Shaping a minibinder against a Rosaceae repeat protein

The starting design is an 84-residue minibinder that rests its third and fourth helices on a mostly helical patch of its target, a tetratricopeptide repeat-like superfamily protein from Rosaceae.

Target sequence: MSFSRILQRAFCTSTQPNPTTRQSIKAISTDLYKERNLKRLVEKFKKSSEIYRFRTKTSIYEDAVRRLAAAKRFKWIEEILEDQKKYPDFSNEGFAVRLVSLYGKAGMLENAQKVFDEMPDKNCERTVLSFNALLAACINSKKFDKVDEVFRGSRRSCQLNRMWCPIIL

Starting design: MKEEVKKVFERSGGKFLNDPEAYEKFLSDLRKLIEKYKKKGIDDAKELALYILELLIEESNKNRKYSGVYFDAMVRVYDFMKSN

Here is the predicted structure of the unmutated complex.
């Protein structure tokens, strides 16, 4: 094993020692897709989330949430998605919108709203992407009064006023 | 209901993204449809509006270059629901 592979293994774990980043992520992803026990899926998902490269894999998040939602395991969805808020990725709009979207697809509107509301606390800009994700979550609830709240809130937010900047040619 | 909405989107053919007159025609067609459903009842109109918004979100996410146009359309649809 080359010296560089030994160092890579050491840097992938907080305790070390031998990180194998690319092969481990592919192996981790495959293991999660094939995991049949949903409790183990939750545990593996949270552990794997400690790895930056894992957090870049939207499809793994979508698969896990879809499977948990199909089994009506909403507390377990909350467990894996709330765990994500501790990572620095939550300051990135794309990552935060992923969480809003996943909660929305699971029918967990209150949790989706909470992610949206927490984004400014993380210095995370909310653009049309954030608005669309929250609005889609509200539409999934089939309640127009929730949609009304989103539009009233967006008209007062300075961050969302950039979405209103006219298409002046 | 869904067929009527889809026809409005299909007739536009996406022309409204680059043509202000086509855009106002598209919005006029949506407004007429919303007013038609308001006459049936407010709950019918709400259901229609939710479906229109769903389609606008889908198109906005597919076509992010024009997300501002789709957002304006969403606001206009909401305003049509709040009028009267």
């Amino acid at each position: 094993m080359s010296f560089s592979r030994i160092l890579q293994r050491a840097f992938c774990t907080s305790t070390q020692p031998n990180p194998t980043t690319r092969q481990s992520i592919k192996a981790i992803s495959t293991d999660l897709y094939k995991e049949r026990n949903l409790k183990r899926l939750v545990e593996k998902f949270k552990k794997s989330s400690e790895i930056y490269r894992f957090r870049t894999k939207t499809s793994i998040y979508e698969d896990a949430v879809r499977r948990l939602a199909a089994a009506k395991r909403f507390k377990w969805i909350e467990e894996i998605l709330e765990d994500q808020k501790k990572y620095p990725d939550f300051s990135n709009e794309g990552f935060a919108v992923r969480l809003v979207s996943l909660y929305g697809k699971a029918g967990m509107l209150e949790n989706a709203q909470k992610v949206f509301d927490e984004m400014p606390d993380k210095n995370c800009e909310r653009t049309v992407l954030s608005f669309n994700a929250l609005l889609a979550a509200c539409i999934n609830s089939k309640k127009f009064d929730k949609v009304d709240e989103v539009f009233r809130g967006s008209r007062r937010s300075c961050q969302l006023n950039r979405m209103w900047c006219p298409i002046i040619l | 209901m869904k067929e009527e909405v889809k026809k409005v989107f299909e007739r536009s053919g996406g022309k409204f993204l680059n043509d202000p007159e086509a855009y106002e025609k598209f919005l006029s067609d949506l407004r007429k449809l919303i007013e038609k459903y308001k006459k049936k009842g407010i709950d019918d109109a709400k259901e229609l509006a939710l479906y229109i918004l769903e389609l606008l979100i889908e198109e906005s996410n597919k076509n992010r270059k024009y997300s501002g146009v789709y957002f304006d359309a969403m606001v206009r649809v909401y305003d049509f629901m709040k009028s009267n």

The binder's third helix runs along the target's Phe144, Ile139 and Asn132, while the fourth covers Phe151 and reaches Asp148 and Arg155. Every residue named here with a number above 100 belongs to the target, and the rest belong to the binder. The structures are predictions, and the binding verdicts are computed from their interfaces rather than measured. Each round mutates the current lead, initially the starting design, and is compared with it.

Q: Ile57 lies against the target's Asn132, Leu135 and Ala136, and Tyr78 against Phe144, Phe151 and Asp148, to which it hydrogen bonds. What does I57H/Y78R do?

A: The variant is predicted to bind much more weakly. It cannot be placed reliably on the target, so its contacts are unknown. More polar side chains may suit these largely greasy spots poorly.

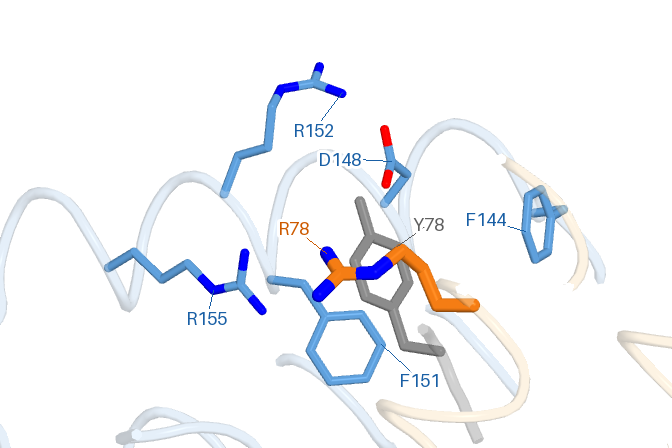
Y78R beside the target's Phe144, Asp148 and Phe151, with the old side chain gray, the new one orange and target residues blue. Here and below, any dashes link polar atoms that lie close in one sampled model; the text counts only contacts that most of the models share.

Q: Glu54 grazes the target's Ile139, and Val75 sits on Phe151. How does E54A/V75S fare?

A: Predicted binding is much tighter, and this becomes the current lead. Ala54 still only grazes Ile139, and Ser75 brushes Phe151 and Arg155. No new contact explains the gain, though removing a charge beside Ile139 or bulk beside Phe151 could help.

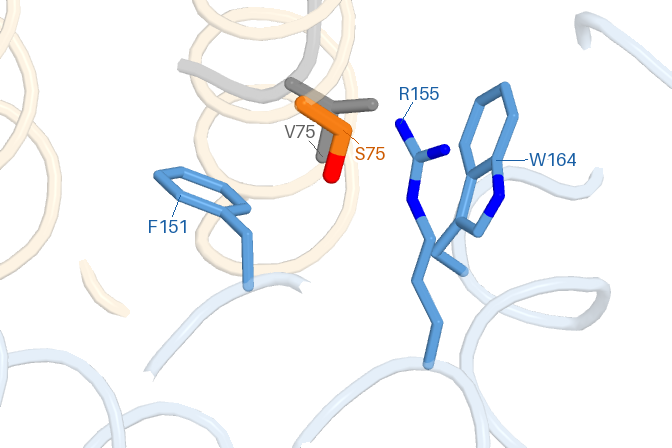
V75S with the target's Phe151, Arg155 and Trp164.

Q: Lys46 leans on the target's Phe144, and Tyr78, now also touching Arg155, keeps its bond to Asp148. What about K46F/Y78F?

A: This pair is predicted to bind more weakly. Phe46 meets Phe144 and Phe78 retains much of the tyrosine's packing, but the hydrogen bond is gone and the binder shifts. The missing hydroxyl may matter, although Phe46 could share the blame.

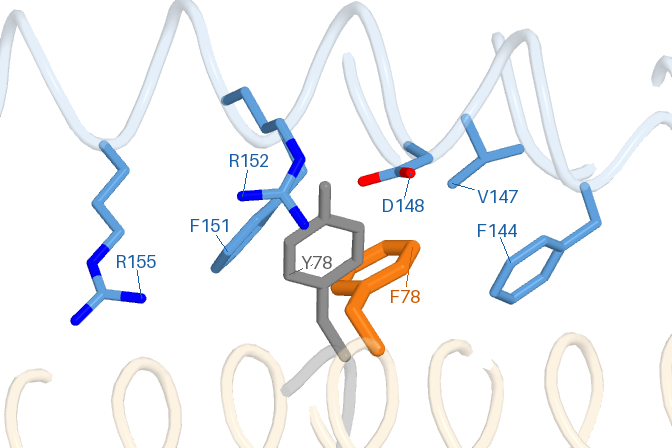
Y78F among the target's Phe144, Val147, Asp148 and Phe151.

Q: Ala49 only just reaches the target's Phe144. What happens with A49V?

A: The design is predicted to bind more tightly and takes over as the current lead. Val49 makes real contact with Phe144, so its extra methyl groups probably fill space beside the ring. As a lone mutation, it can take the credit.

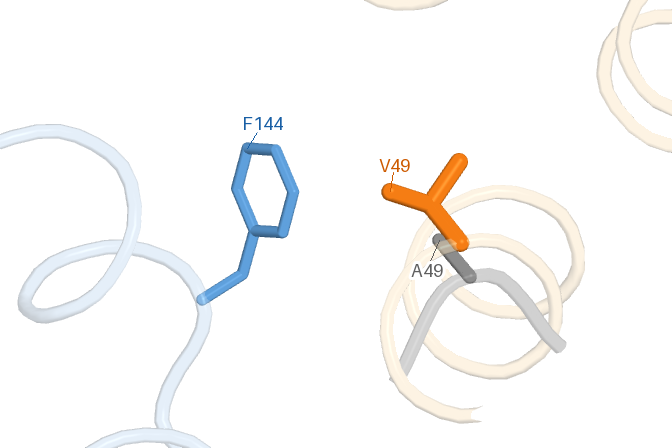
A49V next to the target's Phe144.

Q: Leu53 and Tyr78 both press on the target's Phe151, with the tyrosine also bonded to Asp148. What comes of L53A/Y78M?

A: Much weaker binding is predicted. Ala53 merely skims Ile139, while Met78 touches Phe144 and Asp148 without the hydrogen bond. Neither holds Phe151, and although the binder's Phe71 now reaches that ring, it apparently cannot compensate.

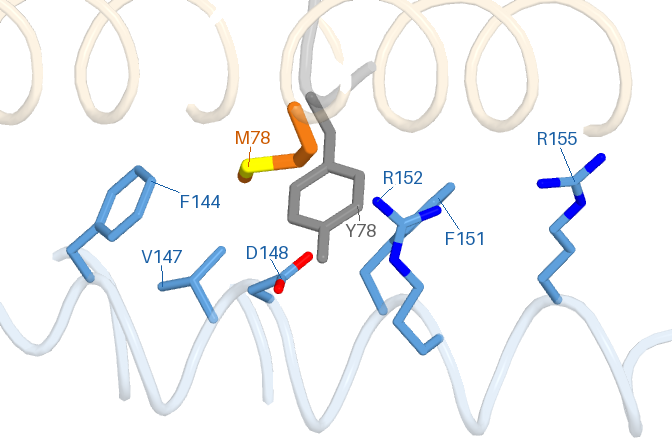
Y78M with the target's Phe144, Asp148 and Phe151.

Q: Lys46 and Tyr78 share the target's Phe144, and the tyrosine extends to Asp148, Phe151 and Arg155. How does K46W/Y78D compare?

A: It is expected to bind far more weakly. Trp46 stays on Phe144, but Asp78, while touching Phe151, puts a negative charge close to Asp148. Repulsion in place of a hydrogen bond is a likely cost, and the binder's Met81 also loses Phe144.

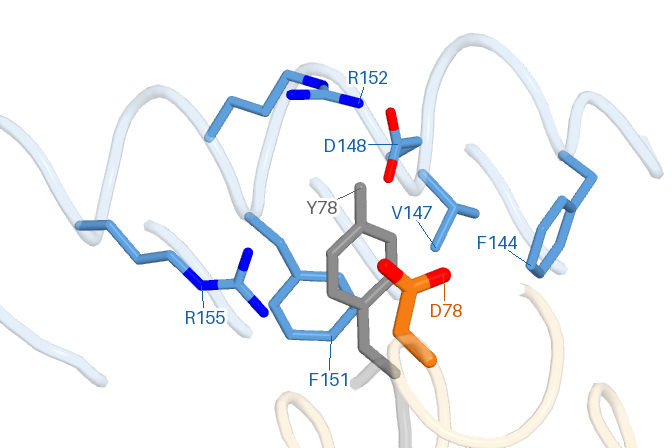
Y78D near the target's Asp148, Phe151 and Arg155.

Q: Pro20, in the binder's second helix, touches the target's Ile167, and Asp79 forms a salt bridge with Arg155. What is the effect of P20L/D79L?

A: Binding is predicted to weaken. Neither leucine keeps a stable contact with the target. Leucine cannot pair with arginine's charge, so the lost bridge is a plausible cause, but the proline's contact disappears too.

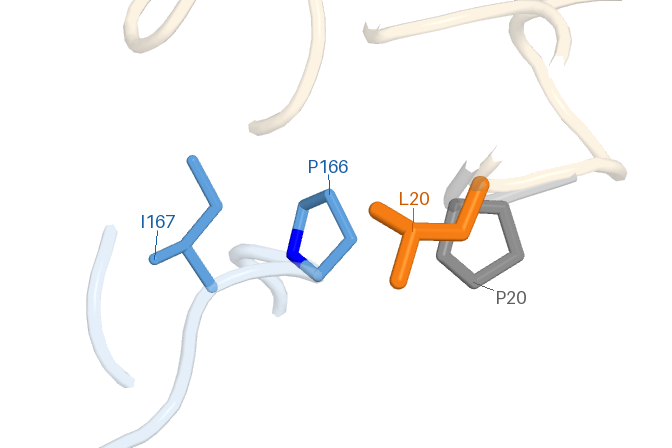
P20L with the target's Pro166 and Ile167.

Q: Leu17, in a loop, brushes the target's Ile167, and Ile57 covers Asn132, Leu135 and Ala136. Where does L17F/I57R land?

A: The model has it binding more weakly. Phe17 finds no lasting partner, Arg57 keeps only Ala136, and the binder's Ser60 loses its hydrogen bond to Asn132. As with histidine earlier, a polar residue seems a poor substitute for this isoleucine.

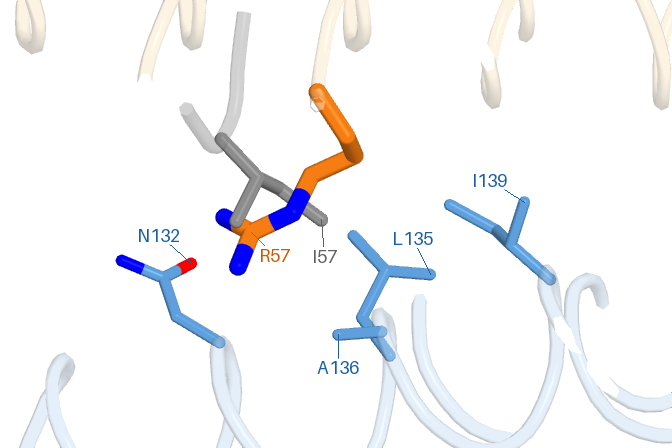
I57R facing the target's Asn132, Leu135 and Ala136.

Q: Phe71 rests on the target's Val128 and Phe131, and Asp72 has a glancing contact with Ile168. What follows from F71V/D72Q?

A: Predicted binding is about the same, and the current lead stays. Val71 keeps Val128 and trades Phe131 for Met163 and Trp164, while Gln72 meets Pro166 and Ile167. These contacts, with new hydrogen bonds from Asn61 and Ser75, may offset the loss of the ring.

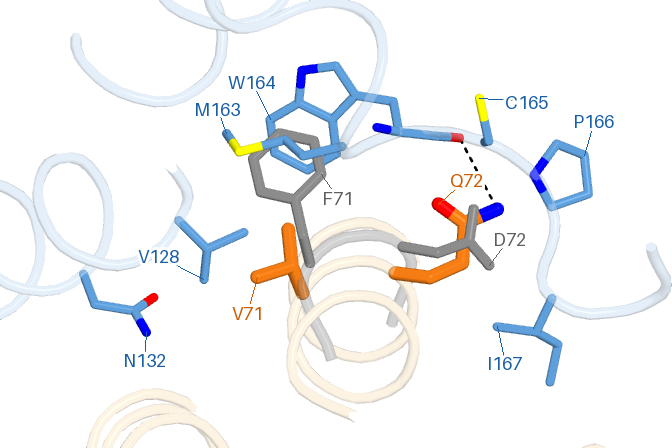
F71V/D72Q with the target's Val128, Met163, Trp164, Pro166 and Ile167.

Q: Val49 sits against the target's Phe144, and Met74 against Phe151. What does V49G/M74F bring?

A: The pair is predicted to bind much more weakly. Gly49 loses Phe144, and Phe74 leaves Phe151 for Leu135, Ile139 and Val147. The binder's Leu50 and Leu53 shed contacts too. Glycine removes packing that helped earlier and may loosen the helix, while the rigid ring may displace its neighbours.

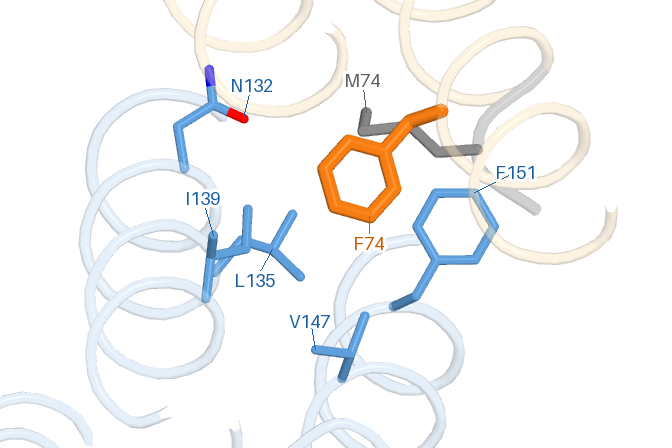
M74F among the target's Leu135, Ile139, Val147 and Phe151.

Q: Ser60 hydrogen bonds to the target's Asn132, near where Phe71 meets Val128 and Phe131. How about S60E/F71I?

A: The prediction is for weaker binding. Glu60 preserves the hydrogen bond, but Ile71 holds only Val128, and Ile57 and Ser67 each lose a contact. Valine was tolerated at 71 when fresh contacts came with it, so the trouble may be too little compensation, or the glutamate itself.

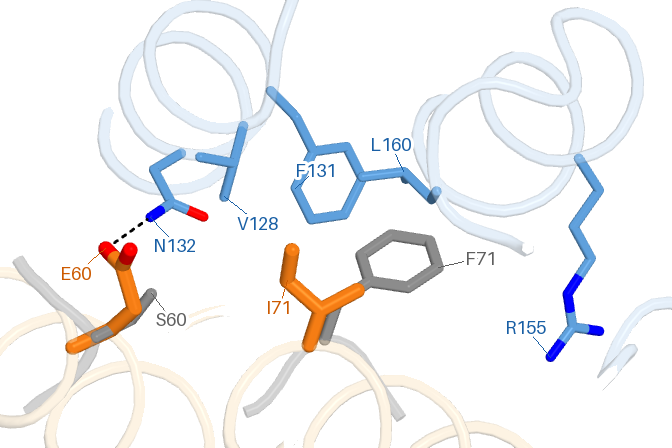
S60E/F71I beside the target's Val128, Phe131 and Asn132.

Q: Ser67 touches the target's Val128, and in the current lead Val69 touches Cys165. What happens with S67L/V69F?

A: This variant is predicted to bind more weakly. Leu67 adds Leu129, but Phe69 has no consistent contact, the binder moves, and Ile57 slips off Asn132. The extra bulk may disturb how the helices sit.

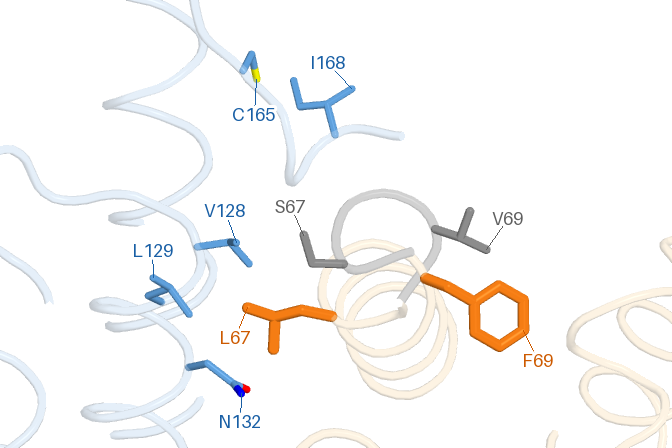
S67L/V69F with the target's Val128, Leu129 and Cys165.

Q: Leu53 lies on the target's Phe151. What does its isomer do, in L53I?

A: Predicted binding gets weaker. Ile53 keeps Phe151 and adds Ile139, and other contacts appear, though the binder's Leu50 loses Val147. The contacts give no clear explanation. Isoleucine branches closer to the backbone, which may fit less comfortably here.

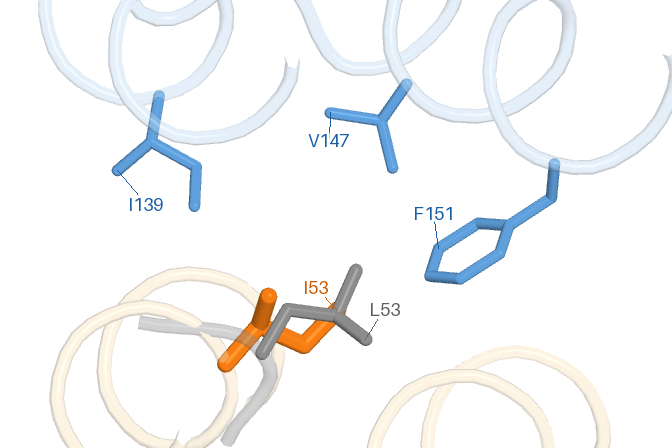
L53I with the target's Ile139, Val147 and Phe151.

Q: Asp72 skims the target's Ile168, and Ser75 lightly touches Phe151 and Arg155. How does D72L/S75Q turn out?

A: It is expected to bind more weakly. Leu72 remains peripheral, while Gln75 lies on Phe151 and hydrogen bonds to Ser154. However, the binder's Lys82 loses a salt bridge to Asp148, and Leu50 loses Val147. A larger residue at 75 may gain locally at the expense of the wider fit.

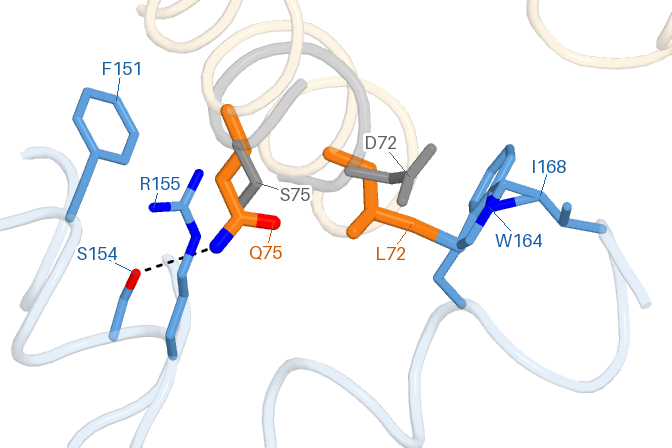
D72L/S75Q near the target's Phe151, Ser154, Arg155 and Ile168.

Q: Asn18 grazes the target's Ile167, and Leu50 nestles among Ile139, Lys142, Phe144 and Val147. What is the result of N18R/L50V?

A: Binding is predicted to be far weaker. Arg18 makes no dependable contact, and Val50 retains only Ile139. Val49 also leaves Phe144, and Tyr78 loses its bond to Asp148. Valine is probably too short to anchor this end of the interface.

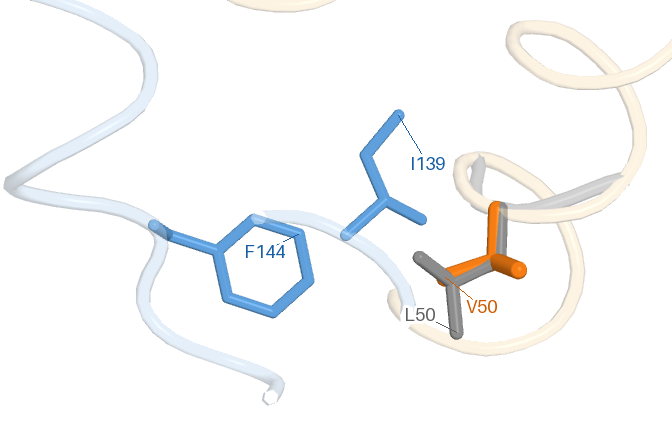
L50V with the target's Ile139 and Phe144, the old binder laid onto the new pose.

Q: Leu50 spans the target's Ile139, Lys142, Phe144 and Val147, while Ser75 sits at the edge of Phe151 and Arg155. What does L50M/S75G do?

A: The pair is predicted to bind more tightly and becomes the current lead. Met50 keeps Lys142, Phe144 and Val147, and Ala54 takes over Ile139. The backbone of Gly75 hydrogen bonds to Arg155. Methionine's flexible reach and glycine's lack of bulk may both allow a closer fit, but their shares cannot be separated.

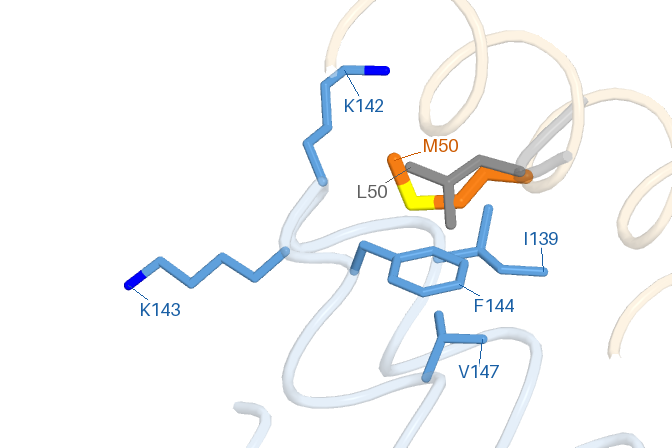
L50M among the target's Ile139, Lys142, Phe144 and Val147.

Q: Tyr78 joins the target's Phe144 and Phe151 to Asp148 and Arg155, and Asp79 pairs with that arginine. What about Y78L/D79S?

A: Weaker binding is predicted. Leu78 still touches both rings but cannot hydrogen bond to Asp148, and Ser79 loses hold of the target. Greasy contact alone seems unable to replace these polar links.

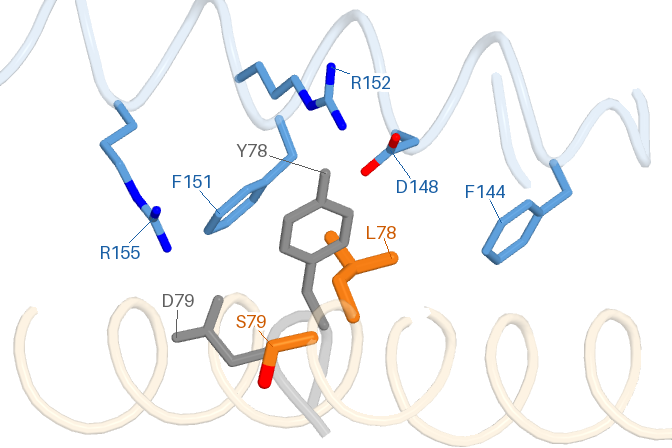
Y78L/D79S with the target's Phe144, Asp148, Phe151 and Arg155.

The best design overall comes from the L50M/S75G round and carries A49V/L50M/E54A/V75G relative to the start. It is predicted to bind much more tightly than the starting design, with a confidently modelled interface.

Final design: MKEEVKKVFERSGGKFLNDPEAYEKFLSDLRKLIEKYKKKGIDDAKELVMYILALLIEESNKNRKYSGVYFDAMGRVYDFMKSN

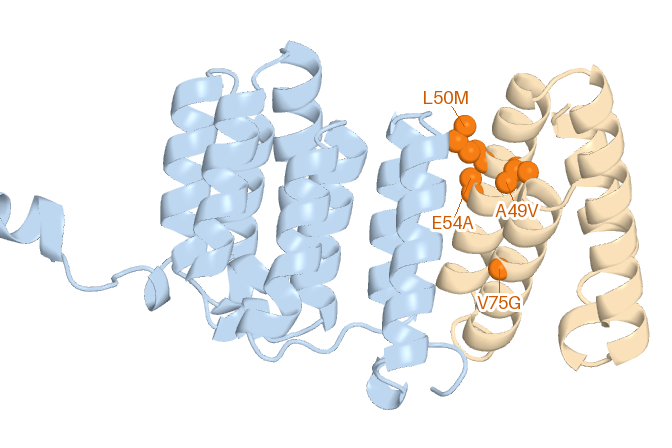
The final complex, with the target pale blue, the binder pale orange and side chains that differ from the start as orange spheres.

The predictions favor snug hydrophobic packing around the target's Phe144 and Phe151. On the binder, that means valine at 49, a long nonpolar side chain such as methionine at 50, leucine at 53 and methionine at 74. Further along, isoleucine at 57 covers Leu135 and Ala136, with Ser60 bonding to Asn132. Small residues appear to suit 54 and 75, and position 71 has some latitude.

They also favor keeping polar partners for the target's Asp148 and Arg155: Tyr78 and Lys82 for the first, Asp79 and the backbone at 75 for the second. Every variant lacking Tyr78 is predicted to bind more weakly, though each carries another mutation too. The changes to avoid are a negative charge beside Asp148, polar residues at 57, shortened side chains at 49, 50 or 53, and added bulk around 67, 69 and 75.